# Questions at an Interface: Designing a Binder for Si:ch211-161h7.8

The target is Si:ch211-161h7.8 from Percomorphaceae, and the sequence shown may be one domain of it.

Target sequence: MELAYLPRACVGSLWVLLLPPTVQKHNSSIVTPSQLKSMLSSRNIQLFDVRNPDEYQEGHIPQAVNLPLDVVEESLKLPAEQFQQKFVVKAPGKDDANIVFHCKTGIRSAEALGIARQLGFHRARHLKGGYSAWVEQEGN

Starting binder sequence: MELSEEQRKRFREVLDESFEEHDGYAEVYAREGDKVWGFIIFYDEEEKDYVVVAYPEPYGSYEPFEPSPLFEEYLELAAEYAEEKRRER

Folding the sequences together gives this model.
């Protein structure tokens, strides 16, 4: 992870931070289906399926907990005990590196990722290609 | 405040690197003062098109999303990149 810092300049007695205008690559936000398979095998994952409950009921990735997109923000704000009562799994910690969101193809989980990152889950990632890519890989 | 040609070039260079590294999934971060903005670009099979998702990246703080004119310029560049990739597809 690259260090972030503020641009600065001195204007009278006021310091205004200036950095060179930069665009930088950050930590990858994706998990591939192959990486997901490894995480599932080691049971080192907190996997959240942000599809509708109907989609989840029709078929889902093993160990995935259904956390529909429309309740992601309110659910992640819950105190840990309330989260566990609602979803029957431990609430994710903000520094956890094994949080993965997925949906059918990626767009809903990218939105969920954005919500989670805004709430402080800075290591959260999402599944490239969603459930569709997972099913295609597993059908080999 | 408008992006310089150097900033525009760098933004595109990072997207190209990410796009190649992750097989058509591109991610870039852009800084505005204390804030960092993330941009994700990929082809979505349901939409049958490239999508752009933008979000704030809080460094040790928990703050709501607040777009700015500079953010809008970066978003426009991300959209231009997605359009280019659509044409190449």
């Amino acid at each position: 992870m690259e260090l972030a810092y503020l641009p600065r300049a001195c204007v009278g007695s006021l310091w205004v931070l200036l950095l060179p205008p930069t665009v930088q690559k950050h930590n990858s936000s994706i998990v591939t289906p192959s990486q997901l398979k490894s995480m599932l095998s080691s049971r080192n994952i907190q996997l959240f399926d942000v599809r509708n409950p109907d989609e989840y009921q029709e078929g889902h990735i093993p160990q995935a907990v259904n956390l529909p997109l429309d309740v992601v923000e309110e659910s992640l704000k819950l105190p840990a005990e309330q989260f566990q009562q609602k979803f029957v799994v431990k609430a994710p910690g903000k520094d956890d590196a094994n949080i993965v969101f997925h949906c059918k193809t990626g767009i809903r989980s990218a939105e969920a990722l954005g919500i989670a990152r805004q709430l402080g889950f800075h290591r959260a990632r999402h599944l490239k290609g969603g459930y569709s890519a997972w099913v295609e890989q597993e059908g080999n | 405040m408008e992006l310089s040609e150097e900033q525009r070039k760098r933004f595109r260079e990072v997207l190209d690197e990410s796009f190649e590294e992750h097989d058509g999934y591109a991610e870039v971060y852009a800084r505005e003062g204390d804030k960092v903005w993330g941009f994700i670009i990929f082809y979505d099979e349901e939409e049958k098109d490239y999508v752009v998702v933008a979000y704030p990246e809080p460094y040790g703080s928990y703050e709501p999303f607040e777009p700015s004119p500079l953010f809008e310029e970066y978003l426009e560049l991300a959209a231009e990149y997605a359009e280019e990739k659509r044409r190449e597809r």

The structures and binding outcomes below are all computational estimates drawn from predicted interfaces, and none has been measured.

## 1. E27F

Problem: Glu27 sits on the binder's first strand. The starting design serves as the reference, and the only change is E27F, an aromatic ring in place of a carboxylate. Does the ring suit this spot?

Solution: E27F is expected to reduce affinity, so the reference stays as it is. In the reference, Glu27 hydrogen-bonds to the target's Ser29, through both its side chain and its backbone, and also rests against it. The model finds no dependable placement for the variant, so its new contacts are unknown. A likely reason is that phenylalanine's side chain cannot form hydrogen bonds like these.

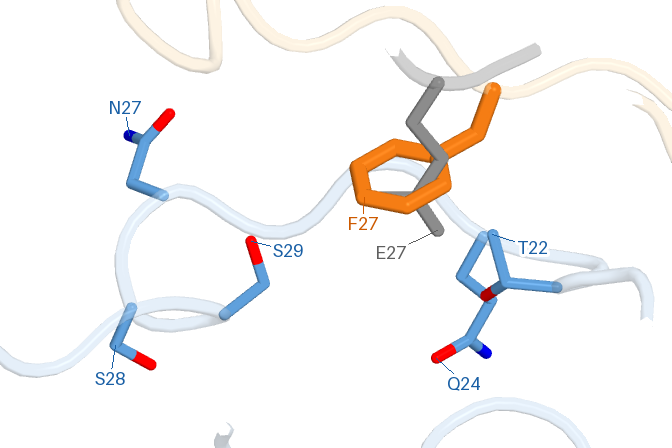
Close-up of E27F, with the old side chain in gray, the new one in orange and target residues including Ser28 and Ser29 in blue. These views use one predicted model apiece and draw its polar contacts as dashes; a bond that most other predictions lack is treated as absent in the text.

## 2. D23E, Y25S, E47D

Problem: Three loop positions change together: D23E lengthens an acid, E47D shortens one, and Y25S swaps a large aromatic for a small polar residue. Can the loops absorb all three?

Solution: The candidate is strongly disfavored by the calculation, and the reference is kept. There, Asp23 forms a salt bridge and a backbone hydrogen bond with the target's Lys128. Tyr25 packs against the target's Ile30 and His126 and hydrogen-bonds to His126, while Glu47 only grazes Ile107. The variant's pose is too uncertain to read. Serine is too small to replace tyrosine's packing, which may contribute, but the three changes cannot be separated.

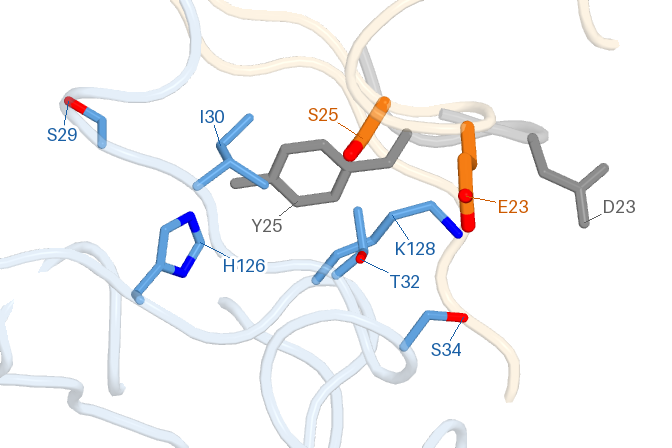
Close-up of Y25S and D23E beside the target's Ile30, His126 and Lys128.

## 3. E21T, P64K, F65L

Problem: E21T removes a negative charge from the first helix. In a distant loop, P64K adds a positive charge and F65L trades an aromatic side chain for an aliphatic one. Does the trio help?

Solution: It is predicted to be harmful, and the reference does not move. Glu21 had a salt bridge with the target's Lys25, whereas Pro64 and Phe65 lay only at the fringe of Gln118. No trustworthy pose emerges for the candidate. Threonine is neutral and cannot keep the salt bridge, a plausible cause that this mixed trial cannot confirm.

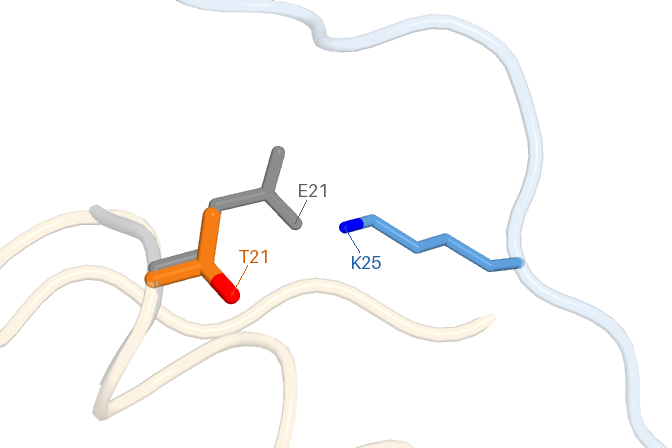
Close-up of E21T laid onto the earlier design's pose, with the target's Lys25.

## 4. R10K, Y25I, F65L

Problem: R10K, on the first helix, keeps a positive charge. Y25I, in the loop, keeps bulk but loses the ring and hydroxyl, and F65L appears again. Is this gentler set acceptable?

Solution: The candidate ranks lower than the reference, which is retained. Before the changes, Arg10 packs on the target's Val23, Tyr25 contacts Ile30 and His126, and Phe65 makes only slight contact with Gln118. Afterwards the predicted placement is unreliable. Isoleucine can still offer a nonpolar surface to Ile30 but cannot hydrogen-bond to His126 through its side chain, which may matter here.

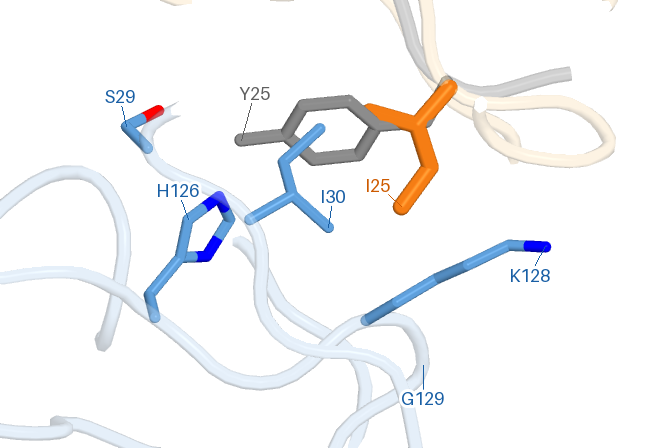
Close-up of Y25I near the target's Ile30 and His126.

## 5. E46A, Y55Q, E57L

Problem: E46A and E57L each remove a loop carboxylate, and Y55Q replaces an aromatic on the third strand with an amide. How much does the binder rely on these side chains?

Solution: This is expected to be a much weaker binder, so none of the changes is kept. In the reference, Glu46 forms salt bridges with the target's Lys104 and Arg108 and packs on Thr105. Glu57 pairs with Arg117, and Tyr55 packs on Gly114 and Arg117. The new pose is not confidently predicted. Losing Glu46's charge opposite two basic residues is one reasonable explanation, though the changes were not tested apart.

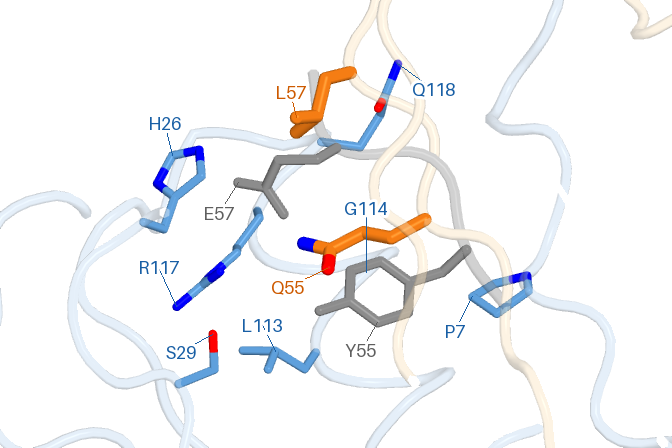
Close-up of Y55Q and E57L around the target's Gly114 and Arg117.

## 6. H22N

Problem: H22N is a single change on the first helix, from an imidazole ring to a smaller, neutral amide. Does the loss of the ring matter?

Solution: The calculation favors it: H22N is expected to enhance affinity, and it joins the reference. The local contacts barely differ. Residue 22 still packs on the target's Ile30 and keeps its backbone hydrogen bond to Lys128, while Pro58 elsewhere loses its packing on Arg117. The listed contacts therefore do not explain the gain.

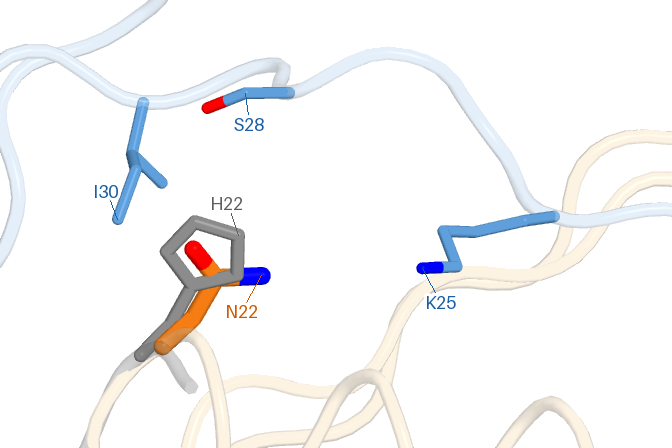
Close-up of H22N with the target's Lys25, Ser28 and Ile30.

## 7. V53M, Y55F, E57L

Problem: On the third strand, V53M lengthens a nonpolar side chain and Y55F removes only a hydroxyl. In the loop beyond, E57L replaces an acid with a greasy residue. Does a more nonpolar surface pay?

Solution: The candidate is disfavored, and the reference carries on with H22N alone. Met53 still packs on the target's Ala110. Phe55 keeps Gly114 but loses a hydrogen bond to His26 and its packing on Arg117. Leu57 gives up the salt bridge with Arg117 yet packs on both Arg117 and Gln118. The pose also shifts, with Glu46 gaining contact with Lys104 and Glu27 losing His26. With gains and losses this mixed, the contacts do not identify a culprit.

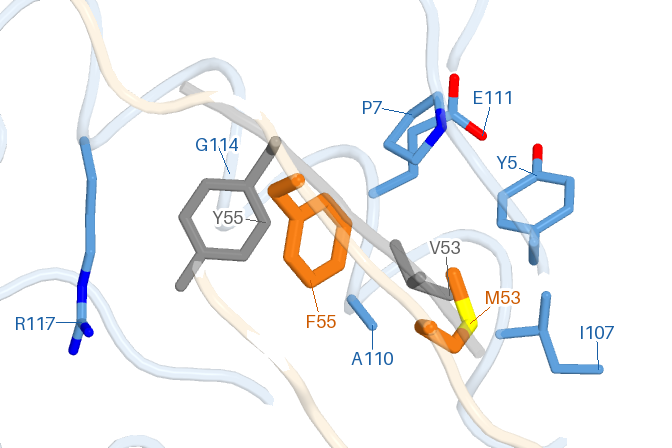
Close-up of Y55F and V53M with the target's Ala110, Gly114 and Arg117.

## 8. V53N, P64E, F65T

Problem: V53N puts a polar amide on the third strand, while P64E and F65T make the later loop more polar. Will this region accept polarity?

Solution: Apparently not: the candidate ranks far lower, and the reference is unchanged. Val53 had packed on the target's Ala110, with Pro64 and Phe65 lightly touching Gln118. The variant has no reliable pose. A polar asparagine is probably a poor partner for Ala110's nonpolar side chain, although the loop changes could share the blame.

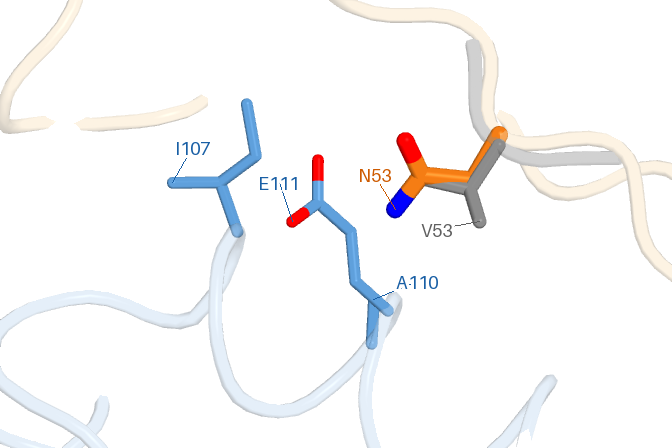
Close-up of V53N laid onto the earlier design's pose, with the target's Ile107, Ala110 and Glu111.

## 9. R31W, Y55F, Y74E

Problem: R31W places a large aromatic on the first strand, Y55F returns, and Y74E puts a charge on the second helix. What happens when the three meet?

Solution: The candidate is expected to be a weaker binder, and the reference stands. Trp31 keeps the backbone pairing with the target's Thr22 but exchanges packing on Pro20 and Thr22 for packing on Gln24. Phe55 loses its links to His26 and Arg117, and Glu27 also loses His26 as the pose shifts. Glu74 has no steady contact where Tyr74 had packed on Val23. A charged side chain is ill suited to that nonpolar valine, a likely but unisolated factor.

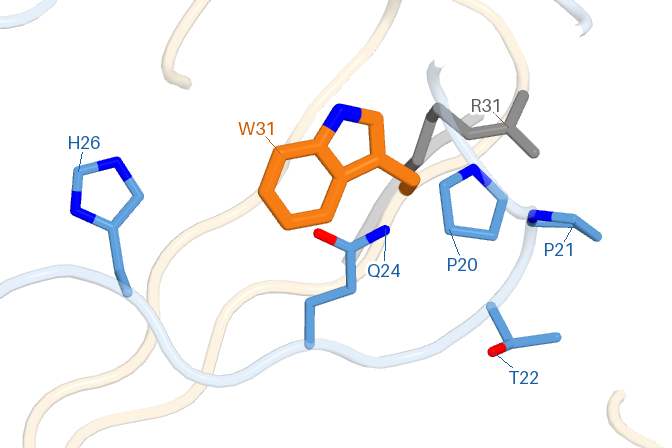
Close-up of R31W with the target's Pro20, Thr22 and Gln24.

## 10. Y55F, E57I, P58S

Problem: Y55F is tried once more, now with E57I, which removes an acid, and P58S, which replaces a rigid loop residue. Does the new company change the answer?

Solution: The candidate ranks higher, and all three changes enter the reference beside H22N. Phe55 loses the hydrogen bond to the target's His26 but still packs on Gly114 and Arg117. Ile57 gives up the salt bridge and only skims Arg117. Ser58 gains backbone pairing with Arg117 and keeps Gln118. Elsewhere, Tyr29 bonds to Ser29, Tyr59 packs on His122 and Gly60's backbone bonds to Lys94, while Glu27 loses His26. Serine's backbone is freer to hydrogen-bond than proline's, which may help offset the lost salt bridge.

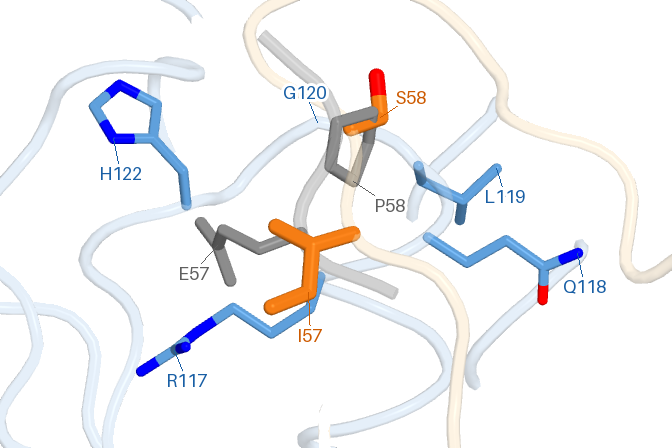
Close-up of P58S and E57I with the target's Arg117, Gln118 and His122.

## 11. A30V

Problem: A30V slightly enlarges a nonpolar side chain on the first strand. Is there anything for it to reach?

Solution: The change is predicted to be harmless, leaving affinity about the same, and it is not adopted. Ala30 had no steady contact, and Val30 only brushes the target's Thr22 and Val23. The pose shifts, and Glu63 loses one backbone pairing with Gln118. So slight a new contact fits the flat result.

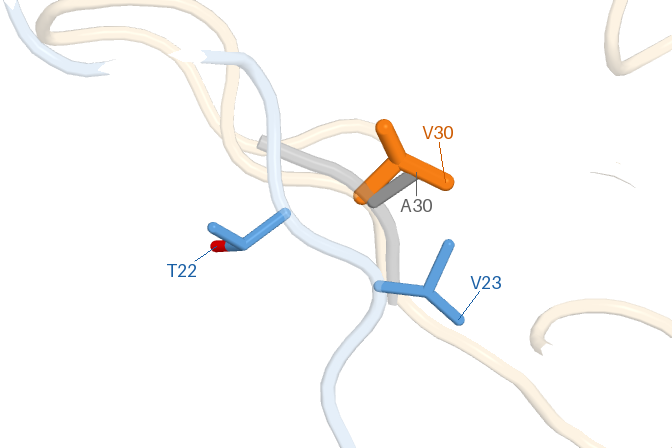
Close-up of A30V, the old binder laid onto the new pose, with the target's Thr22 and Val23.

## 12. A30V, R31Q, P56A

Problem: A30V returns with R31Q, which swaps a charge for a neutral amide next door, and P56A, which removes a proline from the third strand. Does the combination do more than A30V alone?

Solution: Yes, it is expected to be a stronger binder, and all three changes are adopted. Arg31 had packed on the target's Leu19; Gln31 pairs with Thr22 through its backbone and hydrogen-bonds to Gln24. Ala56 adds backbone pairing to its packing on Gln118. Val14, Ile57 and Phe65 gain packing on Val23, Arg117 and Gln118 respectively, while Tyr62 and Glu63 lose hydrogen bonds to Gln118. Since A30V alone made little difference, the gain probably depends on R31Q, P56A or the combination.

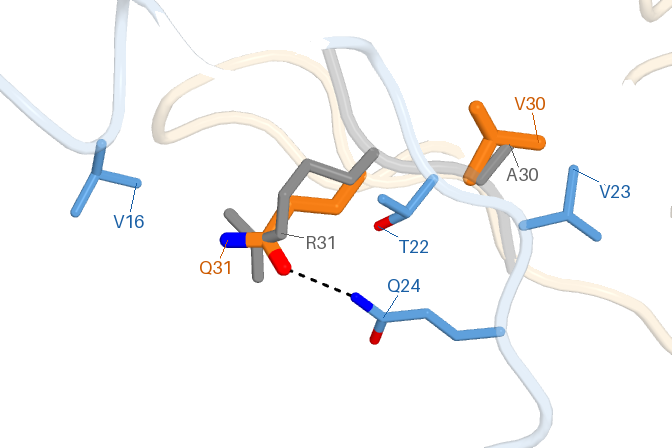
Close-up of R31Q and A30V, the old binder laid onto the new pose, with the target's Thr22, Val23 and Gln24.

## 13. D34E, A56I, A79R

Problem: A56I adds bulk on the third strand. D34E, in a loop, and A79R, on the second helix, alter residues away from the contact surface. Does position 56 want a larger side chain?

Solution: The calculation sees no real difference, so the reference is not updated. Ile56 loses the backbone pairing with the target's Gln118 and scarcely meets it, while positions 34 and 79 have no steady contact before or after. Asn22, Glu32 and Ser58 gain contacts with Ser28, Pro21 and Gln118. Phe42, Asp44 and Glu46 lose some with Ala110, Ile107 and Thr105. These gains and losses may roughly balance.

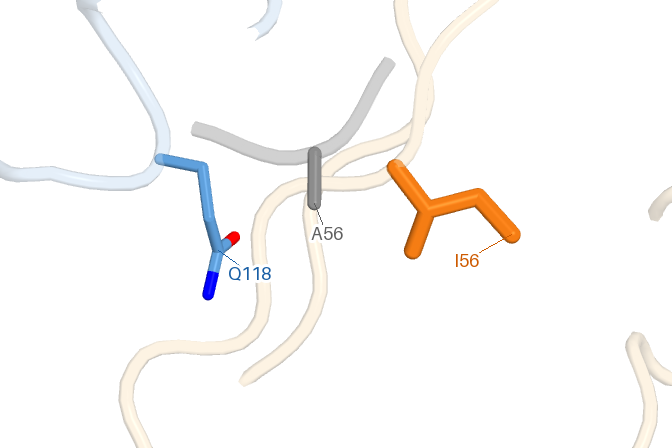
Close-up of A56I with the target's Gln118.

## 14. I57L, G60A, F65E

Problem: All three changes fall in the long loop: I57L reshapes a nonpolar side chain, G60A adds a methyl group, and F65E replaces an aromatic with an acid. Can the loop take them?

Solution: The candidate is predicted to be very harmful, and the reference holds. Leu57 packs on the target's Arg117 and also reaches Gln118, so its local contacts do not look poorer. Ala60 loses faint contacts with Lys94 and Gly120, and Glu65 loses Phe65's packing on Gln118. Asp44, Glu46 and Phe55 also lose contacts, against small gains by Asn22 and Glu32. Replacing a broad aromatic with a charged chain at 65 is a plausible contributor, not an isolated one.

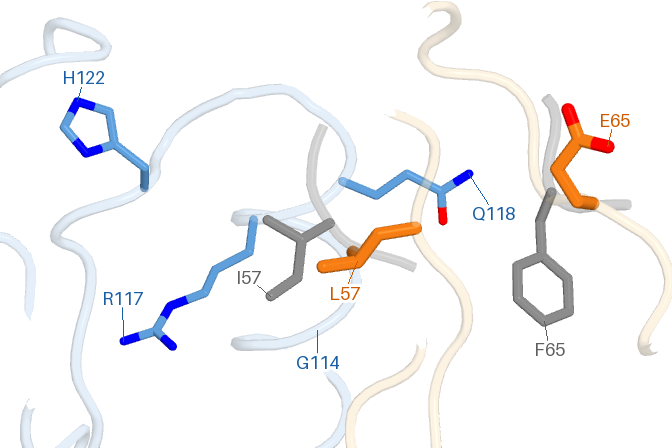
Close-up of I57L and F65E with the target's Arg117, Gln118 and His122.

## 15. Q7E, Q31M, E47F

Problem: Q7E adds a charge on the first helix, Q31M makes the first strand less polar, and E47F puts an aromatic in a loop. Is this a better balance?

Solution: It is expected to reduce affinity, and the reference remains. Glu7 loses slight contacts with the target's Pro21 and Val23. Met31 keeps the backbone pairing with Thr22 and packs on Gln24 but no longer hydrogen-bonds to it, and Phe47 still packs on Ile107. As the pose shifts, Asp44 and Leu70 lose contacts with Ile107 and Pro21. Methionine cannot replace glutamine's side-chain hydrogen bonding, which may be part of the cost.

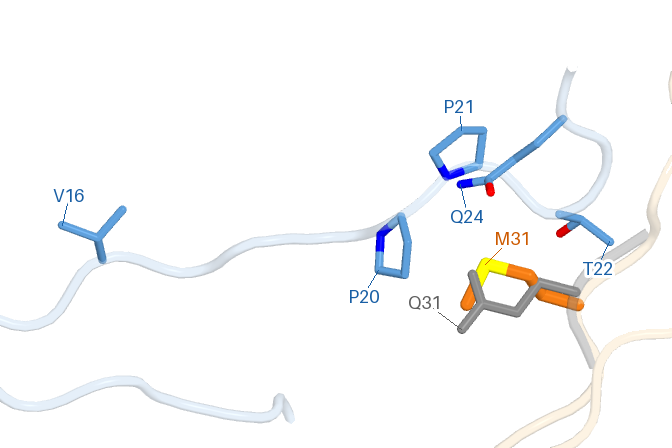
Close-up of Q31M with the target's Thr22 and Gln24.

## 16. V14Y

Problem: V14Y is a lone change on the first helix, from a compact nonpolar side chain to a large aromatic one. Is there room for it?

Solution: V14Y is disfavored by the calculation and is not carried forward. Val14 packs on the target's Val23 and Lys25; Tyr14 packs on Pro21 instead. The pose shifts, Arg10 loses Val23 and Leu70 loses Pro21, while Glu27 gains a hydrogen bond to Ser28. Tyrosine's greater size probably disturbs the fit.

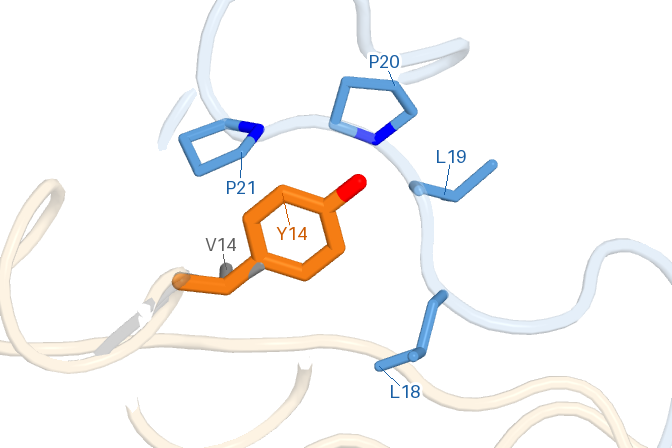
Close-up of V14Y, the old binder laid onto the new pose, with the target's Pro20 and Pro21.

## What this target wants from a binder

The best design overall is the reference left standing after V14Y. It carries H22N, A30V, R31Q, Y55F, P56A, E57I and P58S, and is predicted to be a far stronger binder than the starting design.

Final binder sequence: MELSEEQRKRFREVLDESFEENDGYAEVYVQEGDKVWGFIIFYDEEEKDYVVVAFAISYGSYEPFEPSPLFEEYLELAAEYAEEKRRER

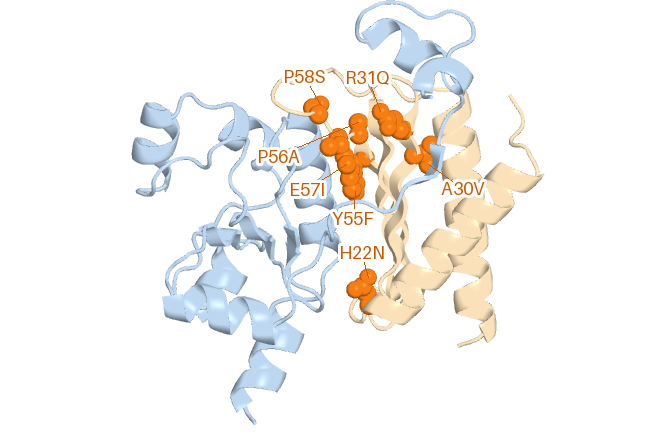
The whole final complex, with the target in pale blue, the binder in pale orange and the side chains that differ from the start as orange spheres.

The predictions favor a first helix that lays Arg10, Phe11 and a compact Val14 against the target's Val23, with Glu17 and Glu21 facing Lys25. Asparagine is preferred to histidine at 22, for reasons the contacts leave open. On the first strand, Glu27 should stay to bond with Ser29, and Gln31 suits Thr22 and Gln24.

Tyr25 looks valuable beside Ile30 and His126, and so does acidic Glu46 near Lys104 and Arg108, though both were changed only in company. Position 53 appears to want valine against Ala110: methionine and asparagine each came with poorer results, again in mixed sets.

Around Arg117 and Gln118, the favored set is Phe55, Ala56, Ile57 and Ser58. The salt bridge from Glu57 seems dispensable in that setting, and isoleucine at 56 is about as good as alanine. Phe65 is best kept, since every replacement there fell in a disfavored candidate.

The clearest things to avoid, each tested alone, are an aromatic at 27 and a bulky one at 14. With less certainty, the predictions also advise against a charge at 74 or 65, and against losing the acid at 21 or 46.